The target is ribonuclease 3 from Listeria monocytogenes serotype 4a, an enzyme that cleaves double-stranded RNA. The site is a surface of helices and adjoining loops. All structures and binding outcomes described here come from computed models of the complex, not from measurements.

Target sequence: MNQWEELQESVGFDFKDVELLKQAFTHSSYVNEHRRENVKDNERLEFLGDAVLELTVSDYLFNKYPDMAEGHMTKMRAAIVCEPSLVEFAEAVHFSKYVRLGKGEEKAGGRTRPALLADVFESFIGALYLDNGIDKVVTFLERVIFPKIDAGAYLQTVDYKTQLQEIVQRDRDVLIEYDILGETGPAHNKAFDAQVIVNGQVLGKGSGRTKKQAEQSAAQFAINQLTHR

Starting minibinder, 91 residues: MIKIEVYDKEDNRLIGGAYLYETKRRRYIKFFEYRIFPNGKFEYIISENKFKANTKEEVEKAIKEFKEYVKKRIEELGEDIEVYYKIEVDL

Modelled complex:
């Protein structure tokens, strides 16, 4: 079984045009060293895949969180499709070993470069879209991305502190303050408690594994109190 | 469609599952899990093990294997958690 057959079995999709799959994993450095082979790099597939990924993630968030504000969904989507996240997804599906690199790029450590791996993830999405269609892209994301969303990994990227500010400062300047009340637990697993004070009154309390997360939790509590959520 | 998910009963958090992988000629199930490290890092892991899923009997066996896998992983990690499953099978 060659590497492309191995990849198709690993991701669970048959490509009608295996050359498209190969293209998705072909870096420009490989093309530069193999010009006589008339191969294409993955840059145009990355361009397409970026749009497909944005659309499919947006659609998922829209349906999963029907009460979530647009600004909130935009921030979540950005966190989901950012370079560090795409690198995590590419590593989870072991894409790095299938990338075709020029010898110079290989020696320079390109196979482990974050930007390169993120690009490959997007170009694979583009290739899968073209070859198999949007429904198969969604099936792939249901295995690789959406479970992490469902586990709540990106809920803490919501800026509740900003949302609270928008609610309470809509009509006039109101002082918002955050206090860290304490910390508990061992150094590698600390929990912080925070409160938020609005116009001199404690309006929310929360906790988190960082001071920032605790403050966001306190802000979320305050928002719920103000909106009866 | 075959979708098997396991949740932490206390907070309803998705902690793992098993999904169908289908090619033109083969159908199989792979397990996945979410791992939280002491530093708060969150990791998604897809098992390399594959279970045939071409027949109803093979699917039933894979579901049993998944539940045994979950039990072993909880015991290995020293975790004291109760779980529940959501299972969707549409052959």
């Amino acid at each position: 079984m060659n590497q492309w057959e191995e990849l198709q079995e690993s991701v669970g999709f048959d490509f009608k045009d295996v050359e498209l799959l190969k293209q998705a994993f072909t870096h420009s450095s490989y093309v530069n060293e193999h010009r006589r082979e008339n191969v294409k790099d993955n840059e145009r597939l990355e361009f397409l895949g970026d749009a497909v990924l944005e659309l499919t993630v947006s659609d998922y968030l829209f349906n999963k969180y029907p009460d979530m504000a647009e600004g909130h969904m935009t921030k979540m989507r950005a966190a989901i499709v950012c370079e560090p996240s795409l690198v995590e997804f590419a590593e989870a599906v072991h894409f790095s070993k299938y990338v075709r690199l020029g010898k110079g790029e290989e020696k320079a450590g390109g196979r482990t470069r974050p930007a390169l791996l993120a690009d490959v993830f997007e170009s694979f999405i583009g290739a899968l879209y073209l070859d198999n269609g949007i429904d198969k892209v969604v099936t792939f994301l249901e295995r690789v991305i959406f479970p992490k969303i469902d586990a709540g990994a990106y809920l803490q990227t919501v800026d509740y502190k900003t949302q609270l500010q928008e609610i309470v400062q809509r009509d006039r300047d109101v002082l918002i303050e955050y206090d860290i009340l304490g910390e508990t637990g061992p150094a590698h697993n600390k929990a912080f408690d925070a409160q938020v004070i609005v116009n001199g009154q404690v309006l929310g309390k929360g906790s988190g594994r960082t001071k920032k997360q605790a403050e966001q939790s306190a802000a979320q509590f305050a928002i719920n109190q103000l909106t009866h959520r | 469609m075959i979708k098997i998910e396991v949740y932490d009963k206390e907070d309803n958090r998705l902690i793992g599952g098993a999904y169908l992988y289908e090619t033109k000629r083969r159908r199989y199930i792979k397990f996945f899990e979410y791992r939280i490290f002491p530093n708060g890092k969150f990791e998604y892991i897809i098992s390399e093990n594959k279970f045939k899923a071409n027949t109803k009997e093979e699917v039933e066996k894979a579901i049993k294997e998944f539940k045994e896998y979950v039990k072993k992983r909880i015991e290995e990690l020293g975790e004291d958690i109760e779980v529940y499953y959501k299972i969707e099978v549409d052959l």

According to the structural model, G16Y increases binding to the target. The starting design cannot be placed reliably on the target, and the new tyrosine, in the binder's second strand, forms no persistent contact. Tyrosine suits a β-strand better than glycine, so the benefit may be a steadier sheet. The mutation is kept.

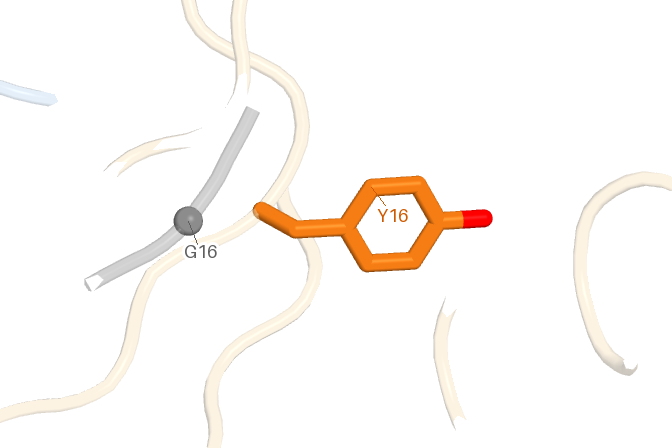
G16Y, with no target residue near enough to draw; close-ups show old side chains in gray, new ones in orange and target residues in blue. Here and below, any dashes link polar atoms that lie close in one sampled model; the discussion ignores those that don't recur across predictions.

If Y44R is introduced, the best design so far is predicted to remain the better binder, though with some doubt. Tyr44, in the fourth strand, lies against target Phe89, Ala92 and Val144 and hydrogen-bonds to the Val144 backbone. Arginine only grazes target Arg143 and Val144, and the binder shifts. Losing aromatic cover of this hydrophobic patch may be costly here, and the mutant is set aside.

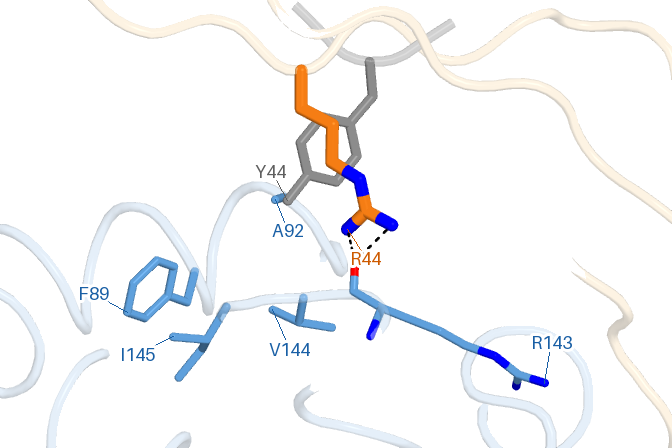
Y44R with target Phe89, Ala92, Arg143 and Val144.

If Y21L is made, binding is likely to be better. In the second strand, leucine retains tyrosine's contacts with target Gly12 and Arg143 but gives up Ser10 and Val11. The binder moves, bringing its Arg25 against target Glu5, so the gain may reflect the new placement more than local packing. Leu21 is carried forward.

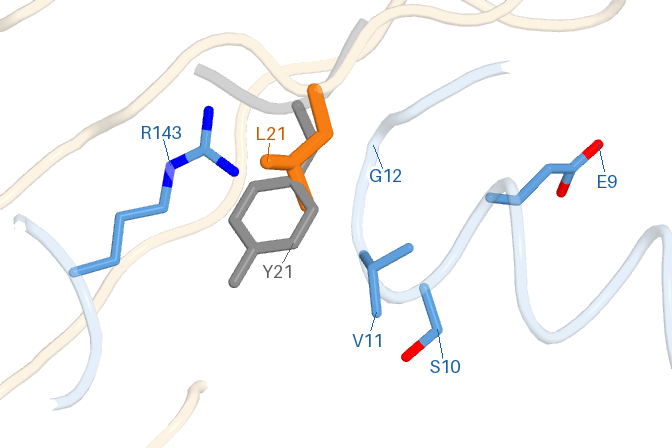
Y21L with target Ser10, Val11, Gly12 and Arg143.

In the model, the reversion L21Y combined with F32G increases binding. Tyr21 regains target Val11, while glycine in the third strand removes the contact of Phe32 with target Arg143. The binder shifts again, and its Leu14 forms a backbone-to-backbone hydrogen bond with target Asp150. Removing the bulky ring may permit this arrangement, but neither mutation can be credited separately. Both are kept.

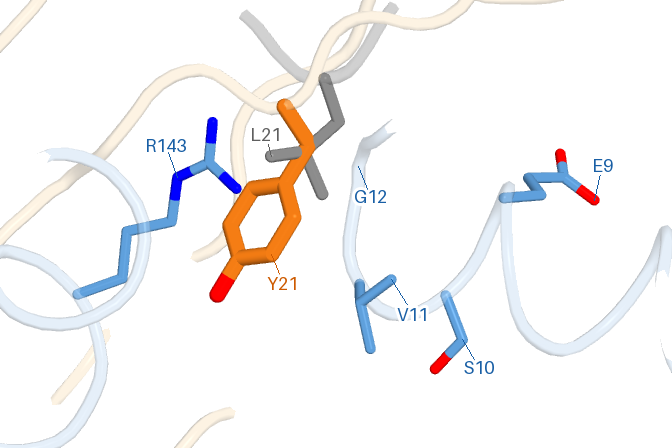
L21Y with target Val11, Gly12 and Arg143.

If R26N, Y44I and D80E go ahead, the mutant is expected to roughly match the best design so far. Asn26, in the third strand, stays against target Glu9 and adds a hydrogen bond to it. Ile44 retains target Phe89 and Lys148 but loses Glu88, Ala92 and the bond to Val144, which its nonpolar side chain cannot make. Binder loop position 80 has no lasting contact either way. Gains and losses may cancel, and the set is not adopted.

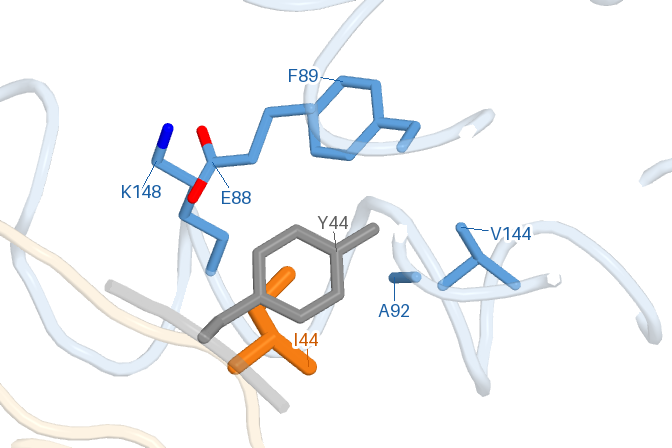
Y44I with target Glu88, Phe89, Ala92, Val144 and Lys148.

With D80E alone, binding is predicted to be better. Neither acid engages the target consistently, so direct contacts do not explain the gain, although binder Tyr28 acquires a hydrogen bond to the backbone of target Ser10. The result suggests that R26N and Y44I together offset this benefit in the preceding mutant. Glu80 is retained.

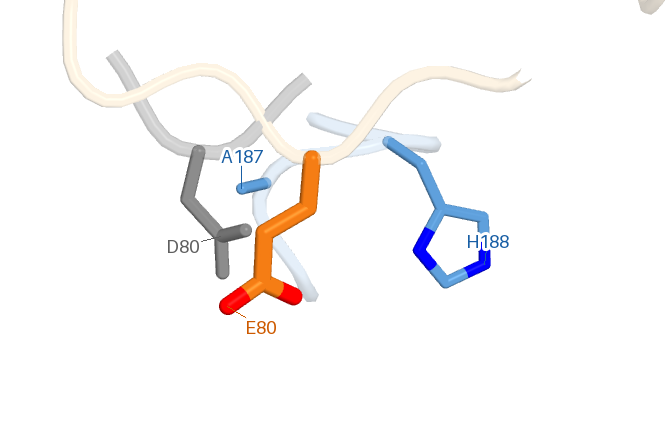
D80E with target Ala187 and His188.

According to the model, K24N with I46S sharply decreases binding. Lys24, in a binder loop, rests on target Asp14 and makes a backbone hydrogen bond with it, while fourth-strand Ile46 covers target Val144. The mutant has no reliable placement. Disturbing the loop, putting a small polar serine against valine, or both could be responsible. The pair is rejected.

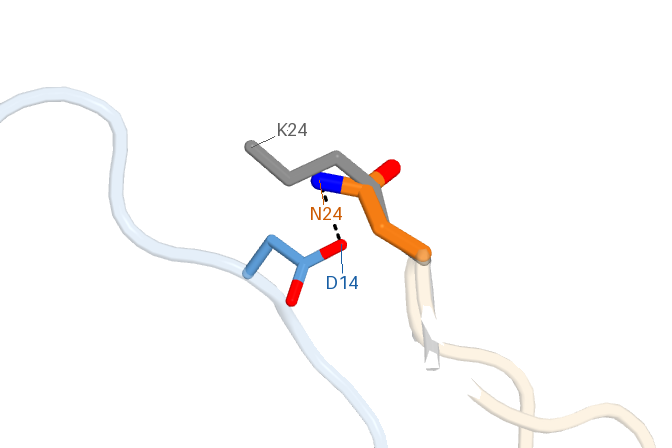
K24N with target Asp14.

If E5K, D11N and Y44R are introduced, the mutant is predicted to outperform the best design so far. In the binder's first strand, Glu5 sits near the like-charged target Asp150, and lysine turns that pairing into a salt bridge. Binder Lys3 also gains a bridge to target Glu142. Loop residue 11 loses a glancing contact with target Arg209, and Arg44 keeps the bond to the target Val144 backbone without tyrosine's packing. Since Y44R alone is probably unfavorable in an earlier design, the charge reversal is a plausible but unisolated cause. All three mutations are kept.

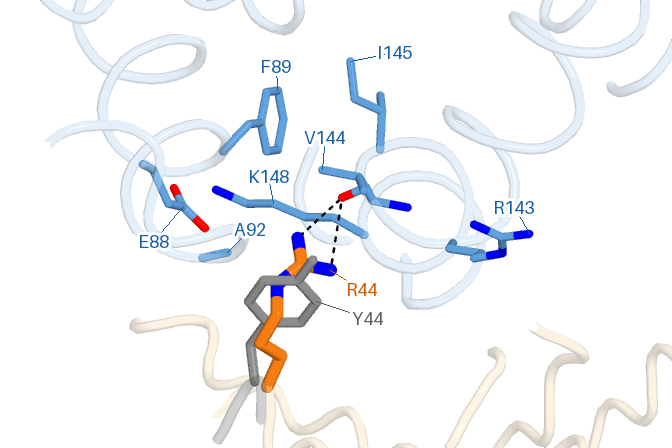
Y44R with target Glu88, Phe89, Ala92, Val144 and Lys148.

If L14H, T23R and L77Q are made, binding is likely to be much poorer. His14 preserves the binder loop's contacts with target Pro147 and Asp150, and helix position 77 stays unengaged. In the second strand, Thr23 hydrogen-bonds to target Glu9 and fits against Gly12, Phe13 and Asp14. Arginine forms salt bridges with target Glu5, Glu9 and Asp14 but loses Phe13, and binder Tyr21, Lys24 and Arg26 each lose packing. Its bulk may disrupt a close fit despite the complementary charge. None is retained.

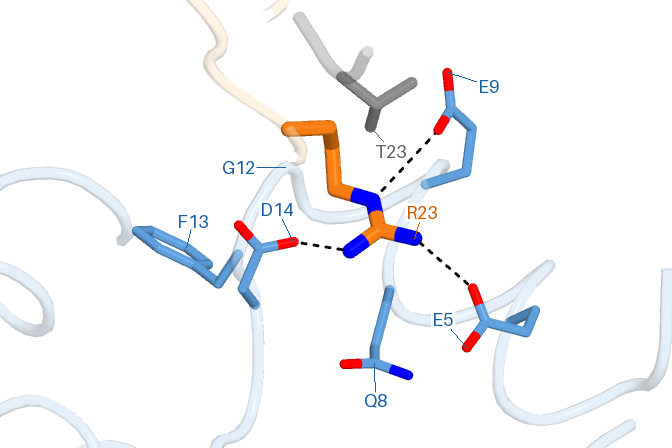
T23R with target Glu5, Glu9, Gly12, Phe13 and Asp14.

The model indicates that Y19I with R25N greatly decreases binding. Second-strand Ile19 still meets target Arg143, as tyrosine does. In the binder loop, neutral Asn25 loses arginine's salt bridge to target Glu5 and its contact with Glu9. Binder Tyr21 and Thr23 also lose packing, suggesting that the whole segment loosens. Both mutations are discarded.

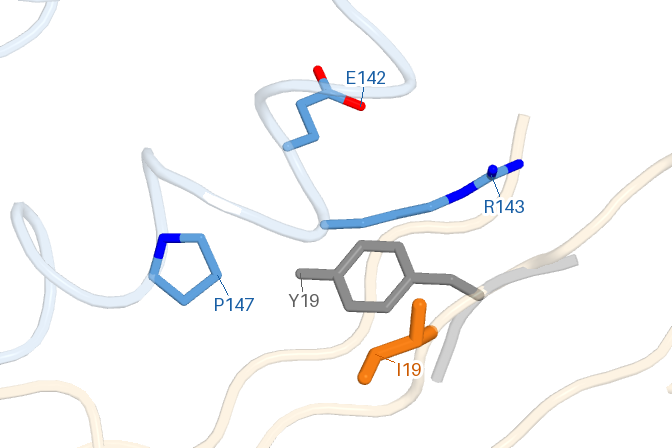
Y19I with target Glu142, Arg143 and Pro147.

If K24P, R26G and E48K go ahead, the best design so far is expected to remain much the better binder. Lys24 and Arg26 ordinarily lie against target Asp14 and Glu9, respectively, whereas binder loop residue Glu48 has no stable contact. The mutant cannot be positioned with confidence, perhaps because it removes positive charges facing these acids and alters the backbone of the turn. It is dropped.

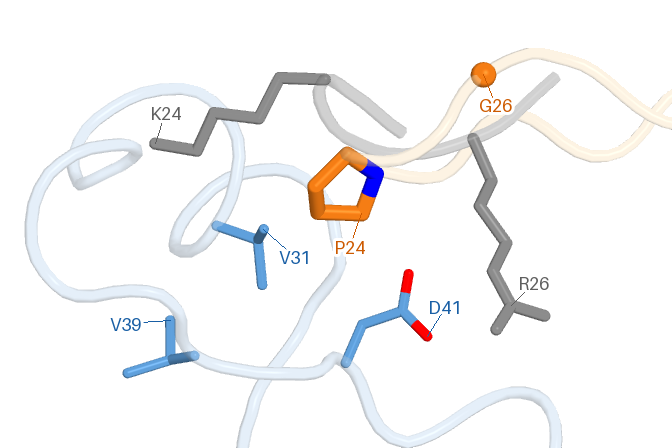
K24P and R26G, with the old binder overlaid on the new pose, beside target Val31, Val39 and Asp41.

If L77N is made, binding is likely to be comparable. Neither side chain at this helix position holds a target contact. Elsewhere, binder Arg25 gains a salt bridge to target Glu9 while binder Phe42 leaves target Ala153, apparently with little net effect. Leu77 stays.

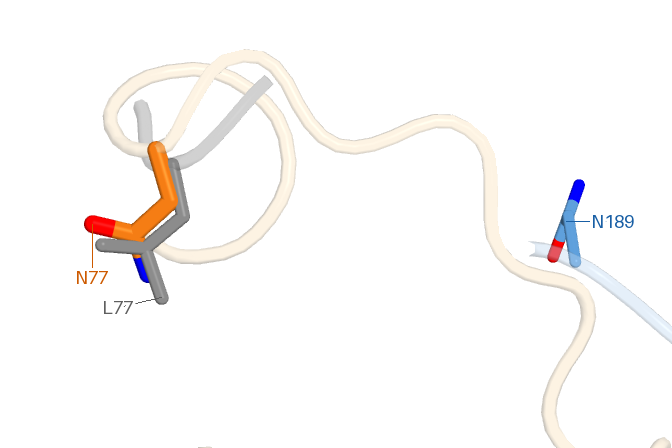
L77N with target Asn189.

According to the structural model, F42Y leaves binding essentially unaffected. Fourth-strand Phe42 lies against target Lys148, Ala151 and Ala153, whereas tyrosine keeps only Lys148. The added hydroxyl seems to offer nothing beside these alanines, and phenylalanine is retained.

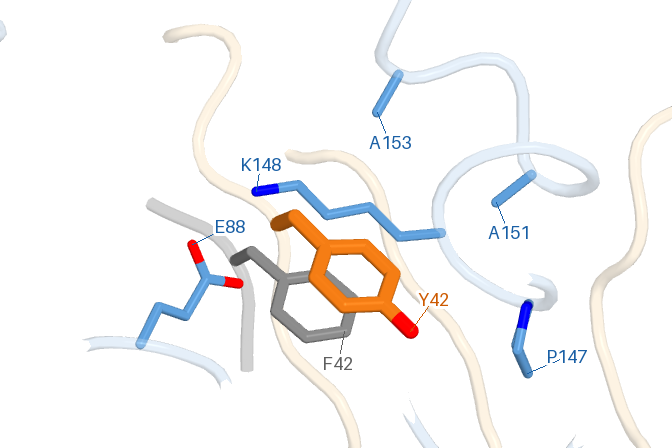
F42Y with target Lys148, Ala151 and Ala153.

If R13L and Y69F are introduced, the best design so far is predicted to bind far better than the mutant. Binder loop residue 13 touches target Ala151 in both, and helix residue 69 makes no lasting contact, so local contacts do not explain the drop. The binder shifts, however, breaking the salt bridges from its Lys3 to target Glu142 and its Lys5 to target Asp150. New links from both lysines to Asp150 apparently fail to compensate. Neither mutation is kept.

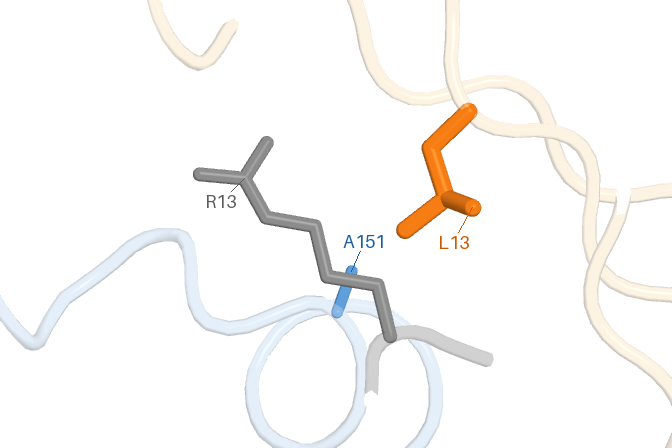
R13L, with the old binder overlaid on the new pose, beside target Ala151.

With K24P and V59I, binding is likely to be much poorer. Pro24 still touches target Asp14, but the backbone hydrogen bond disappears, consistent with proline's lack of an amide hydrogen. Binder Tyr21 and Thr23 also lose packing, although Arg25 gains salt bridges. Helix position 59 does not engage the target, but an effect on the binder's fold cannot be excluded. The pair is rejected.

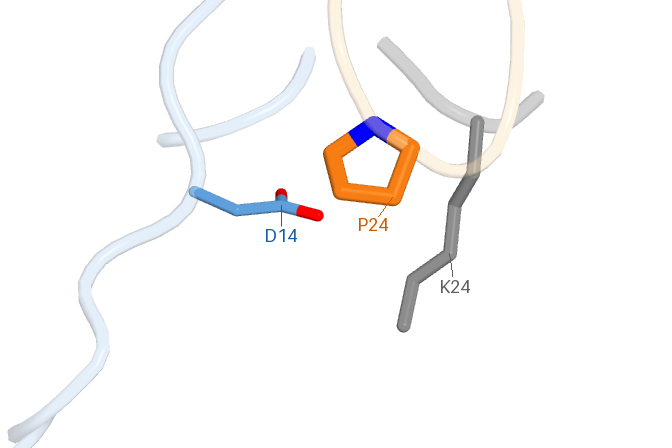
K24P with target Asp14.

In the model, K3R, T23N and P38Y together strongly decrease binding. They replace the lysine bridging to target Glu142, the threonine fitted against target Glu9 and Gly12 to Asp14, and a loop proline with no regular contact. No dependable complex emerges, so the loss cannot be traced to particular contacts. The mutant is set aside.

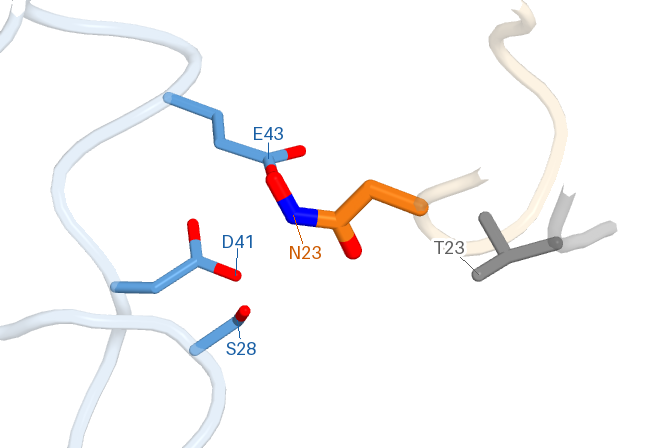
T23N, with the old binder overlaid on the new pose, beside target Ser28, Asp41 and Glu43.

If K24P, R44I and G78E go ahead, the best design so far is expected to remain the better binder by a wide margin. Pro24 only brushes target Asp14, and Ile44 trades its hydrogen bond for packing against target Ala92, Arg143 and Val144. Binder loop position 78 stays unengaged. The binder shifts, and its Lys5 and Leu14 release target Asp150, suggesting that the added hydrophobic contact cannot replace the lost polar anchors. These mutations are discarded.

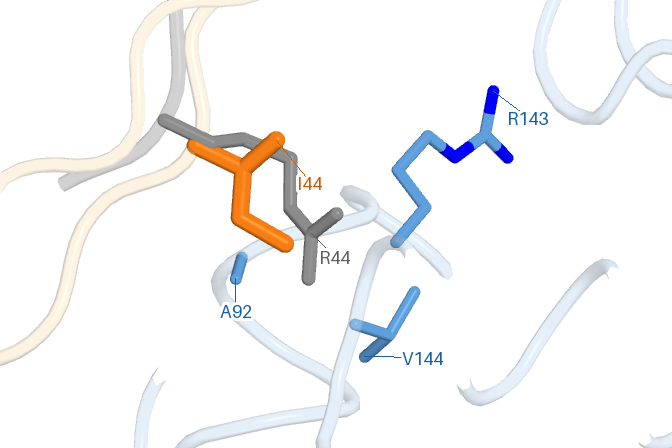
R44I, with the old binder overlaid on the new pose, beside target Ala92, Arg143 and Val144.

The best design overall carries E5K, D11N, G16Y, F32G, Y44R and D80E. It has a confidently modeled interface and is predicted to bind far better than the starting design.

Final sequence: MIKIKVYDKENNRLIYGAYLYETKRRRYIKFGEYRIFPNGKFERIISENKFKANTKEEVEKAIKEFKEYVKKRIEELGEEIEVYYKIEVDL

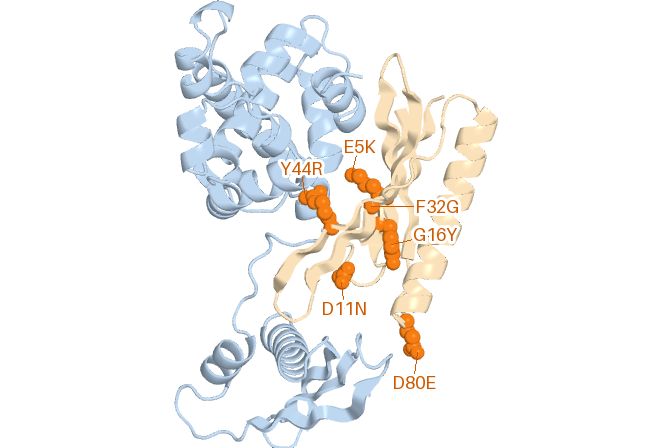
The final complex, with the target in pale blue, the binder in pale orange and side chains that differ from the start as orange spheres.

The predictions favor a binder that presents positive charge to both acidic regions of the site. At one, binder Lys3 and Lys5 pair with target Glu142 and Asp150, supported by the backbone of binder Leu14. At the other, a compact, hydrogen-bonding Thr23 and basic Lys24, Arg25 and Arg26 meet target Glu5, Glu9 and Asp14. Aromatic and hydrophobic side chains supply packing: binder Tyr19 and Tyr21 against target Arg143, and binder Leu14, Tyr34, Ile36 and Phe42 along target Pro147 to Ala153. Binder position 21 also accepts leucine and position 42 tyrosine, while position 44 can reach the target Val144 backbone with tyrosine or, depending on context, arginine. Binder Tyr16 and Glu80 help without lasting target contact.

The predictions disfavor an acid facing target Asp150, larger residues at binder position 23, proline at 24, and loss of positive charge from 24 to 26, although each of these cautions rests on combined mutations. They favor preserving the close fit and backbone hydrogen bond of this turn over adding salt bridges at their expense.